# Antibody variants against a Mammaliicoccus DUF771 protein

A tryptophan, the only one in this DUF771 domain-containing protein from Mammaliicoccus, sat in a largely helical site that mixed hydrophobic side chains with acidic ones. Mutants of an antibody Fv were compared at this site. All structures and effects on binding were computed rather than measured, so each ranking was a prediction.

Target sequence: MQQQLNATINIPSEFILITKVEYEQLLNNHNEGKFISLKELANHLDCSPQWLKENILFNPRYKNDLKEFVHYPSSSGEKYHIHQKRAYEYFDKHSISIFDRKNK

Starting Fv: VH: EVQLVQSGAEVKKPGSSVKVSCKASGGTFSYLIFSWVRQAPGQGLEWMGVIKLLLGIINYAQKFQGRVTITADESTSTAYMELSSLRSEDTAVYYCARVSRIQHYFQSWGQGTLVTVSS VL: NFMLTQPHSVSESPGKTVTISCTRSSGSIERNSVQWYQQRPGSAPTTVIYEDKNRPSGVPDRFSGSIDSSSNSASLTISGLKTEDEADYYCQSLDTSLFIFVFGGGTKLTVL

A model of the two together, with the target as the first chain:
């Protein structure tokens, strides 16, 4: 035998009722940052993903800077998640020093 | 792939200015890096300047500082190079080129624009 | 800042091998990568070598680049010469301290 109670809950006019899924979708749509893959970043930088890993992403010189916008995979099968705008601006600003071999 | 199409040939008088356009297709315009290079008749390539559109970073060759202005119009996907106070020695073919973002080589080139400066 | 010096011209017969040098005036040739551009008469330049030795897609493997630290120079080597290789060739490097692009004076390759 199933029992239930009925209640009326009024939502004030300055508020709107949305589901948790709808709320999460709005947060994603309001995020100004798009996250991109390693391949997408490599294509933007006009290099291969392997080159980017070997010369930049695993280079200790840059790792503290890169942690601000690169999520490195921590387990097998996990992919890179890179904040597009921050990454593009970082490499636009620092690409000359990255290309300078004297500190390699 | 990014393709670059430049404006047509121009004939100018000494003391005037020329503005050469370079329309880009392919890629995202605001992420592109453009360089301008000229070549006088029978001479080699001479770098003039570069613009990185994303942060608006511009650098000019010292020889042209004060006479060259490099700009871009995102709404038309077009980069521009303006050279003022023209002299006969400014007669050249002017190229725009797309610069690779991290390796800084000239990945693709426009067809060139002949500018003739004569009295 | 530095300059890049190339021979004015070189020539060789079809099927043979030619090497074009590019000597850096100050600082080490190894400090900054060297690019090579081909320019046929009346045409815009095209890239044949970037980062000292890499070929863009579509460039034949008979084009190769190398660095010689002892002579402070880069070289473009073209083997199995074809008449279509007759062009001007420019080396280029980036001066990273000043953010300027430096071109060599160019080399006219004649294929007899």
């Amino acid at each position: 035998m199933q029992q239930q109670l009925n209640a009326t809950i009024n939502i004030p006019s300055e508020f709107i009722l949305i589901t948790k899924v709808e709320y999460e979708q709005l947060l994603n749509n309001h995020n100004e940052g798009k996250f991109i893959s390693l391949k997408e970043l490599a294509n933007h930088l006009d290099c291969s993903p392997q080159w980017l890993k070997e010369n930049i992403l695993f280079n200790p010189r840059y790792k503290n800077d890169l942690k601000e916008f690169v999520h490195y995979p921590s387990s097998s099968g996990e992919k890179y998640h890179i904040h597009q705008k921050r990454a593009y601006e970082y490499f636009d600003k620092h690409s000359i020093s990255i290309f300078d071999r004297k500190n390699k | 792939e990014v393709q670059l199409v430049q404006s047509g040939a121009e004939v100018k008088k000494p003391g005037s200015s020329v503005k050469v356009s370079c329309k880009a297709s392919g890629g995202t315009f605001s992420y592109l890096i453009f360089s301008w290079v000229r070549q006088a008749p029978g001479q080699g390539l001479e770098w003039m300047g570069v613009i990185k559109l994303l942060l608006g970073i511009i650098n000019y060759a010292q020889k042209f500082q004060g006479r060259v202005t490099i700009t871009a119009d995102e709404s038309t996907s077009t980069a521009y190079m303006e050279l003022s106070s023209l002299r006969s020695e400014d007669t050249a073919v002017y190229y725009c080129a797309r610069v690779s973002r991290i390796q800084h080589y000239f990945q693709s080139w426009g067809q060139g624009t002949l500018v003739t400066v004569s009295s | 800042n530095f300059m890049l010096t190339q021979p004015h011209s070189v020539s060789e017969s079809p099927g043979k091998t030619v090497t074009i040098s590019c000597t850096r005036s100050s600082g080490s040739i190894e400090r900054n990568s060297v690019q090579w551009y081909q320019q046929r008469p009346g045409s815009a330049p095209t890239t044949v070598i970037y980062e000292d030795k890499n070929r863009p897609s579509g460039v034949p493997d008979r084009f190769s680049g190398s660095i010689d630290s002892s002579s402070n120079s880069a070289s473009l080597t073209i083997s199995g010469l074809k008449t279509e290789d007759e062009a001007d060739y420019y080396c280029q490097s980036l001066d990273t301290s000043l953010f300027i692009f430096v071109f060599g004076g160019g080399t006219k390759l004649t294929v007899l």

Numbering ran sequentially along each chain, not by an antibody scheme. Antibody residues carry VH or VL, and all others belong to the target.

## Mutant 1: VH Gln107→Ile

VH Gln107→Ile, in CDR-H3, ranked higher than the starting design and was kept. Both side chains lay against target Asp46, so the contacts did not explain the gain.

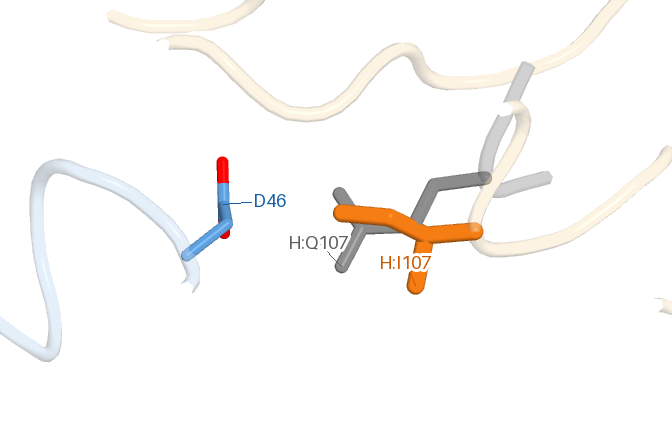
VH Gln107→Ile beside target Asp46, with the old side chain in gray, the new one in orange and the target in blue. Here and below, any dashes link polar atoms that lie close in one sampled model; only those that persist from model to model count as bonds in the text.

## Mutant 2: VH Leu54→Ser and VL Ser33→Lys

Together, VH Leu54→Ser and VL Ser33→Lys ranked higher than the best design so far, and both were carried forward. In CDR-H2, the leucine had rested on target Tyr88 and Asp92, whereas serine hydrogen-bonded to Asp92, plausibly a better match for a carboxylate. In CDR-L1, lysine traded a grazing contact with target Arg101 for packing against Lys102. Neither mutation could be credited alone.

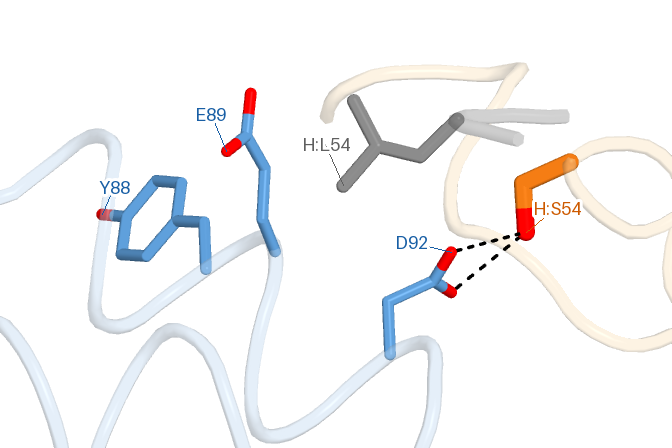
VH Leu54→Ser with target Tyr88, Glu89 and Asp92.

## Mutant 3: VH His104→Phe

With VH His104→Phe the design ranked higher, and the mutation stayed. This CDR-H3 position still touched target Ser95 and Ile96 but exchanged a hydrogen bond to Asp100 for contact with Phe99, which VL Leu94 now met too. A nonpolar ring probably suited this hydrophobic helix face.

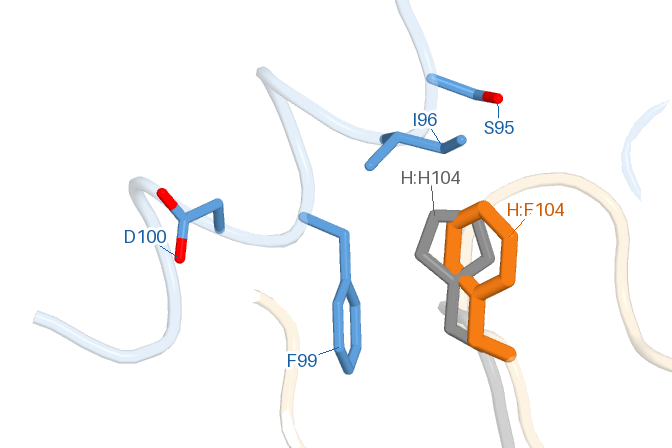
VH His104→Phe with target Ser95, Ile96, Phe99 and Asp100.

## Mutant 4: VH Ser100→Gln and VL Lys33→Asn

The pair VH Ser100→Gln and VL Lys33→Asn ranked lower and was dropped. Glutamine hydrogen-bonded to the backbone of target Leu45 and Asp46, which serine had only brushed, but its neighbours lost contacts: VH Arg101 with Ser95, and VH Ile102 with Cys47. VL Asn33 also lacked the lysine's backbone hydrogen bond to target Asn103. These losses may have outweighed the new bonds.

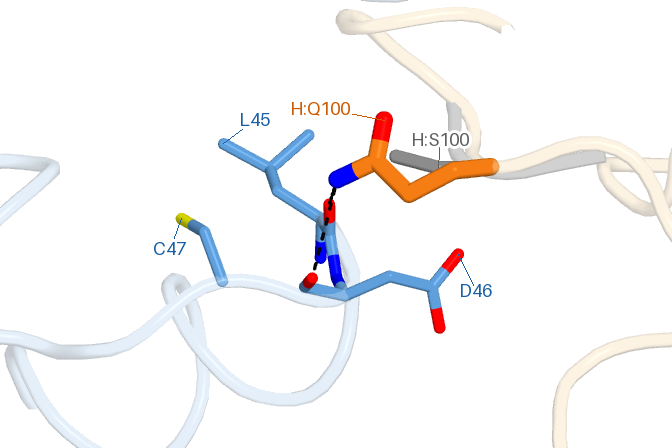
VH Ser100→Gln with target Leu45, Asp46 and Cys47.

## Mutant 5: VH Tyr31→Trp

VH Tyr31→Trp ranked about level with the best design so far and was not adopted. The larger CDR-H1 ring kept tyrosine's contacts with target His44, Tyr88 and Asp92 and also reached Glu89, to no evident benefit.

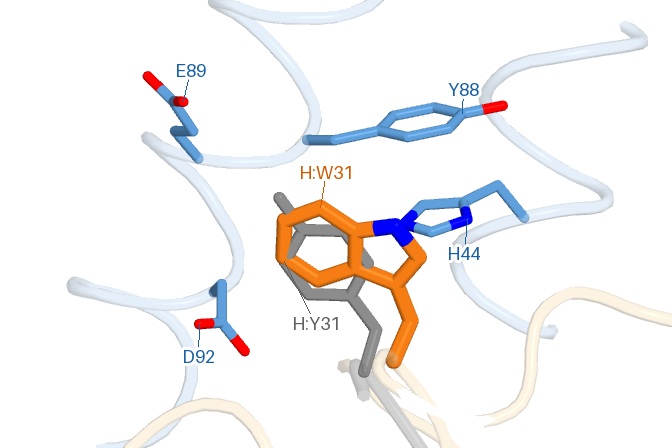
VH Tyr31→Trp with target His44, Tyr88, Glu89 and Asp92.

## Mutant 6: VH Ile102→His

The single mutation VH Ile102→His ranked far lower and was discarded. From CDR-H3, isoleucine had nestled among target Leu45, Cys47, Trp51, Ser95 and Ile98. Histidine retained Cys47 and Trp51 but met Asp46 and Phe99 in place of the others. A flat, polar ring seemed a poor fit for this mostly hydrophobic cluster.

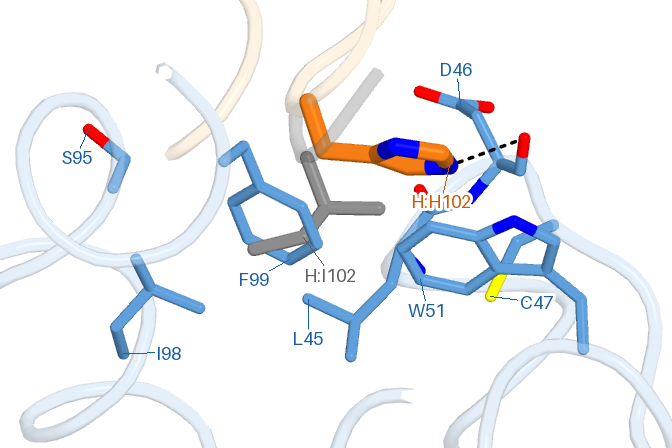
VH Ile102→His with target Leu45, Asp46, Cys47, Trp51, Ser95, Ile98 and Phe99.

## Mutant 7: VH Tyr31→Asn and VH Arg101→Leu

Combining VH Tyr31→Asn with VH Arg101→Leu gave a far lower rank, and neither was kept. Asparagine held target His44 but lost Tyr88 and Asp92. Leucine still packed against His44 and Leu45, yet could not make arginine's salt bridge to Asp46 or its hydrogen bond to the His44 backbone. The missing charge was a plausible cause, though it was not tested separately.

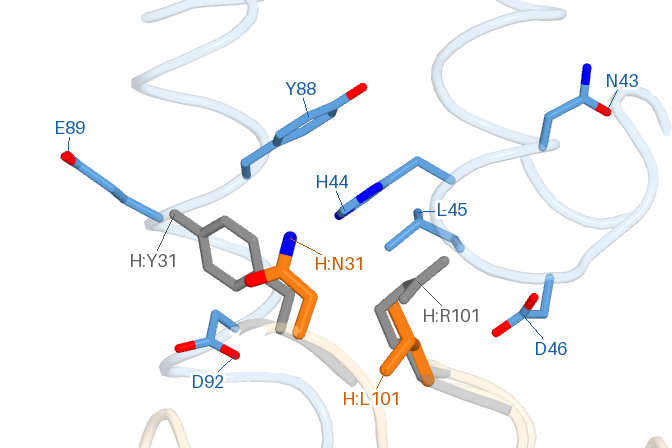
VH Arg101→Leu and VH Tyr31→Asn with target residues including His44, Leu45, Asp46, Tyr88 and Asp92.

## Mutant 8: VH Ser100→Ala, VH Gln103→His and VH Ile107→Met

VH Ser100→Ala, VH Gln103→His and VH Ile107→Met ranked higher as a set, which became the best design so far. Alanine settled against target Asp46, where serine had made little contact. Histidine kept glutamine's partners, Cys47 and Trp51, and methionine stayed on Asp46.

Elsewhere, VH Ile102 gained a main-chain hydrogen bond with target Leu45, VL Arg31 a salt bridge with Asp100, and VL Lys33 a hydrogen bond to the target's Phe99 backbone. The three CDR-H3 mutations may jointly have seated the loops better.

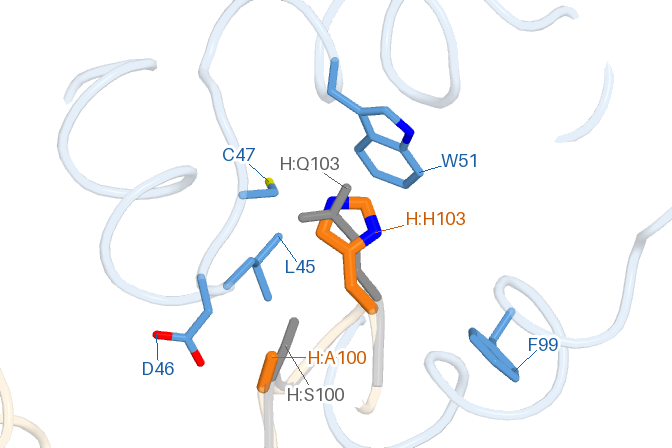
VH Gln103→His and VH Ser100→Ala with target Leu45, Asp46, Cys47, Trp51 and Phe99.

## Mutant 9: VH His103→Lys and VH Met107→Ile

The mutant carrying VH His103→Lys and VH Met107→Ile ranked lower and was set aside. Direct partners were unchanged, with lysine on target Cys47 and Trp51 and isoleucine on Asp46. However, the hydrogen bonds from VH Ile102 and VL Lys33 to the target backbone disappeared, suggesting an indirect cost.

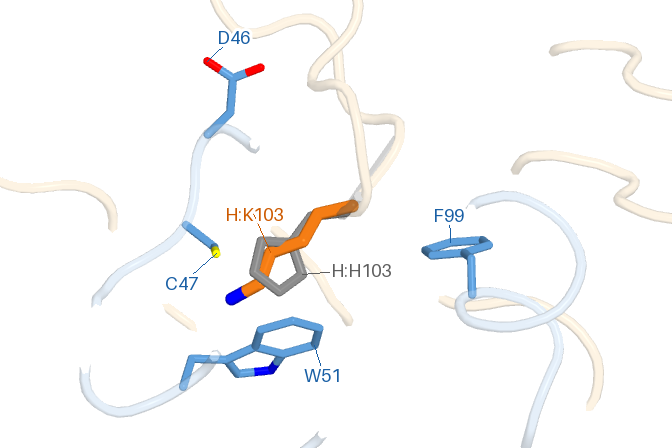
VH His103→Lys with target Asp46, Cys47, Trp51 and Phe99.

## Mutant 10: VH Leu55→Asn, VH Ala100→Arg and VL Arg31→Asn

With VH Leu55→Asn, VH Ala100→Arg and VL Arg31→Asn, the design ranked far lower and was dropped. Previously, the leucine had touched target Asp92, the alanine had touched Asp46, and VL Arg31 had paired with Asp100. The mutant could not be placed reliably on the target, so crowding near Asp46 and loss of the salt bridge remained conjectures.

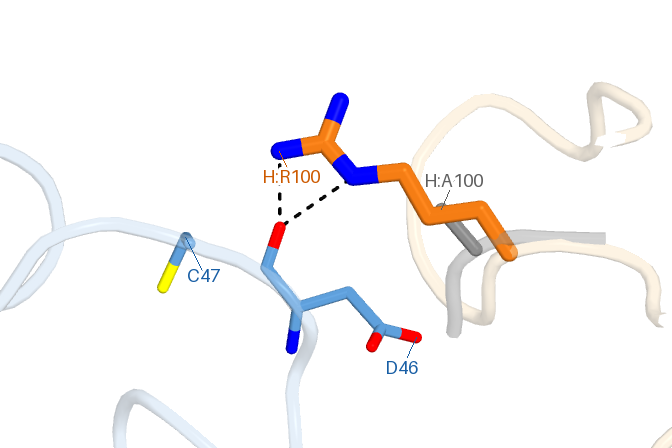
VH Ala100→Arg with target Asp46 and Cys47.

## Mutant 11: VH Arg101→Tyr, VH Phe104→Val and VL Arg31→Tyr

VH Arg101→Tyr, VH Phe104→Val and VL Arg31→Tyr together ranked far lower, and none was retained. The antibody shifted on the target. VH Tyr101 reached Phe91 and hydrogen-bonded to Asp92 but lacked the salt bridge to Asp46, while VL Tyr31 touched target Lys104 instead of pairing with Asp100. Valine made no lasting contact where phenylalanine had covered the helix. Any of these losses could have contributed.

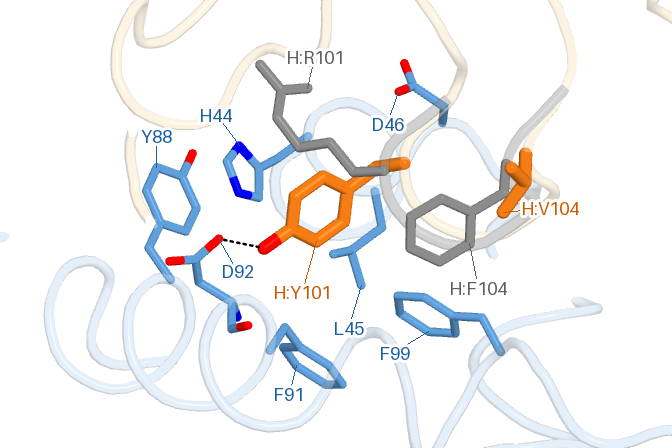
VH Arg101→Tyr and VH Phe104→Val with target residues including Leu45, Asp46, Phe91, Asp92 and Phe99.

## Mutant 12: VH His103→Val

VH His103→Val ranked lower, so histidine stayed. Valine touched target Trp51 but no longer Cys47, and the same two hydrogen bonds to the target backbone vanished as in mutant 9. Histidine may have supported a loop geometry that the short, branched side chain did not.

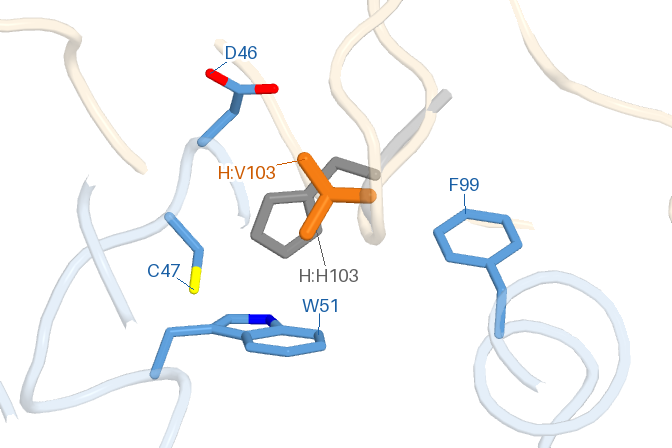
VH His103→Val with target Asp46, Cys47, Trp51 and Phe99.

## Mutant 13: VH Thr28→Val

The rank hardly moved with VH Thr28→Val, which was not kept. Both side chains only grazed target Tyr88, consistent with a peripheral position in CDR-H1.

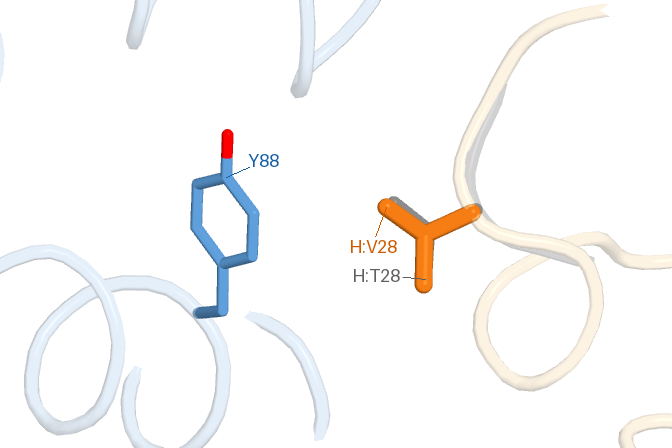
VH Thr28→Val with target Tyr88.

## Mutant 14: VH Ala100→His, VH Arg101→Lys and VH His103→Trp

The combination of VH Ala100→His, VH Arg101→Lys and VH His103→Trp ranked far lower and was discarded. VH His100 added a hydrogen bond to the backbone of target Asp46, but lysine, despite its charge, did not reproduce arginine's salt bridge there. Tryptophan kept Trp51 and lost Cys47. VH Ile102 also lost Ser95, Ile98 and its hydrogen bond with Leu45, so added bulk may have unseated the loop.

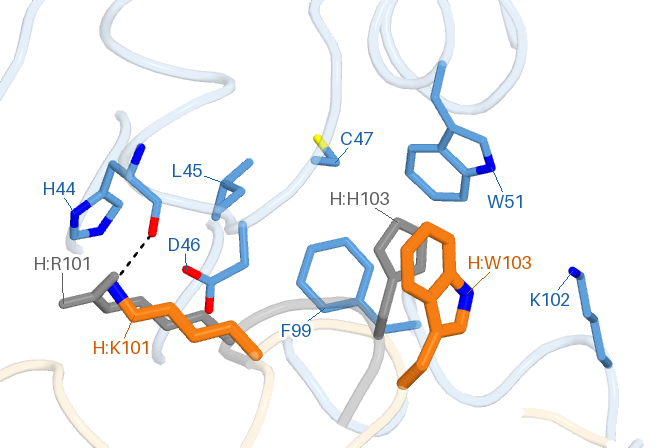
VH Arg101→Lys and VH His103→Trp with target residues including His44, Leu45, Asp46, Cys47 and Trp51.

## Mutant 15: VH Tyr31→His

VH Tyr31→His ranked about the same, and tyrosine remained. Histidine preserved packing against target His44 and Tyr88 and hydrogen-bonded to Asp92, while VH Lys52 lost its salt bridge to that aspartate. The gain and loss may have cancelled.

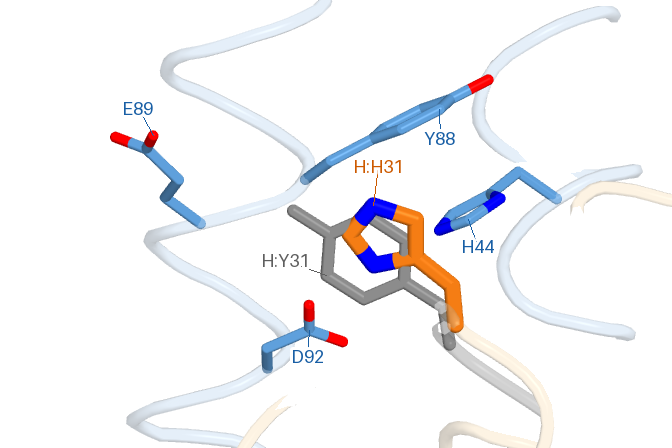
VH Tyr31→His with target His44, Tyr88, Glu89 and Asp92.

## Mutant 16: VL Lys33→Ile

VL Lys33→Ile left the rank essentially unchanged and was not adopted. Isoleucine still lay against target Phe99, without the hydrogen bond, and touched Asn103 instead of Lys102. VL Arg31 lost its salt bridge to Asp100, suggesting that neither polar link was essential.

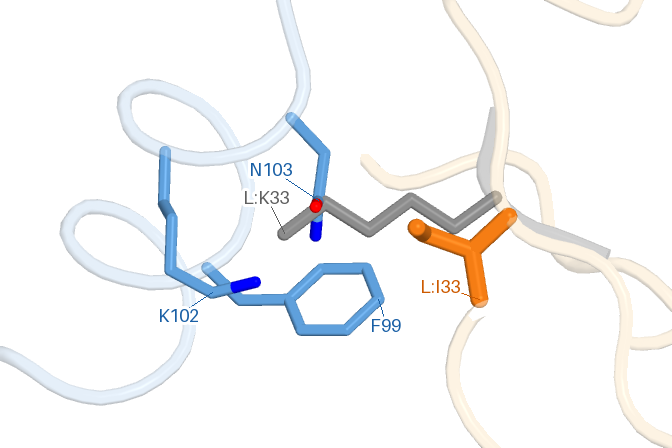
VL Lys33→Ile with target Phe99, Lys102 and Asn103.

## The best design overall

Mutant 8 was the best design, ranking far higher than the start, with a confidently predicted interface. Relative to the start, it carried VH Leu54→Ser, VH Ser100→Ala, VH Gln103→His, VH His104→Phe, VH Gln107→Met and VL Ser33→Lys.

Final Fv: VH: EVQLVQSGAEVKKPGSSVKVSCKASGGTFSYLIFSWVRQAPGQGLEWMGVIKLSLGIINYAQKFQGRVTITADESTSTAYMELSSLRSEDTAVYYCARVARIHFYFMSWGQGTLVTVSS VL: NFMLTQPHSVSESPGKTVTISCTRSSGSIERNKVQWYQQRPGSAPTTVIYEDKNRPSGVPDRFSGSIDSSSNSASLTISGLKTEDEADYYCQSLDTSLFIFVFGGGTKLTVL

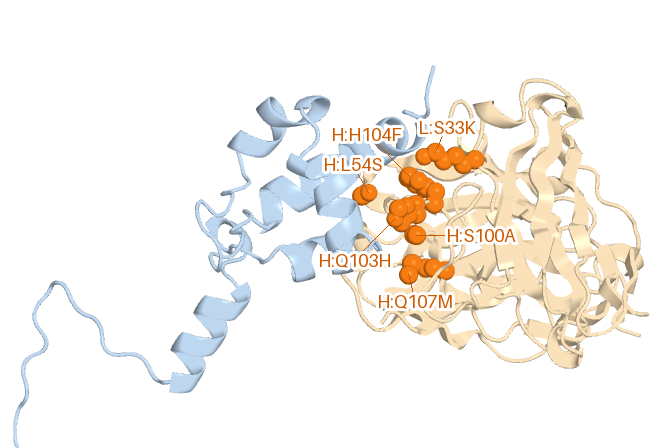
The whole final complex, with the target in pale blue, the antibody in pale orange and side chains that differ from the start as orange spheres.

## What the predictions favored

CDR-H3 carried the core of the modelled interface. Single mutations favored aliphatic VH Ile102 among target Leu45, Trp51 and Ile98, aromatic VH Phe104 against target Ile96 and Phe99, and VH His103 beside Cys47 and Trp51. At VH 107, nonpolar isoleucine outranked glutamine, and methionine served in the best design.

Combined mutations pointed, less firmly, to a small residue at VH 100, arginine at VH 101 to pair with target Asp46, and a small hydrogen-bond donor at VH 54 facing Asp92. There was more freedom at VH 31, which accepted different aromatic rings, and at VH 28 and VL 33.

The predictions argued against a polar ring at VH 102 and valine at VH 103. They also cautioned against bulk at VH 100 and replacement of VH Arg101, since every mutant with either change ranked lower, even when it formed new hydrogen bonds.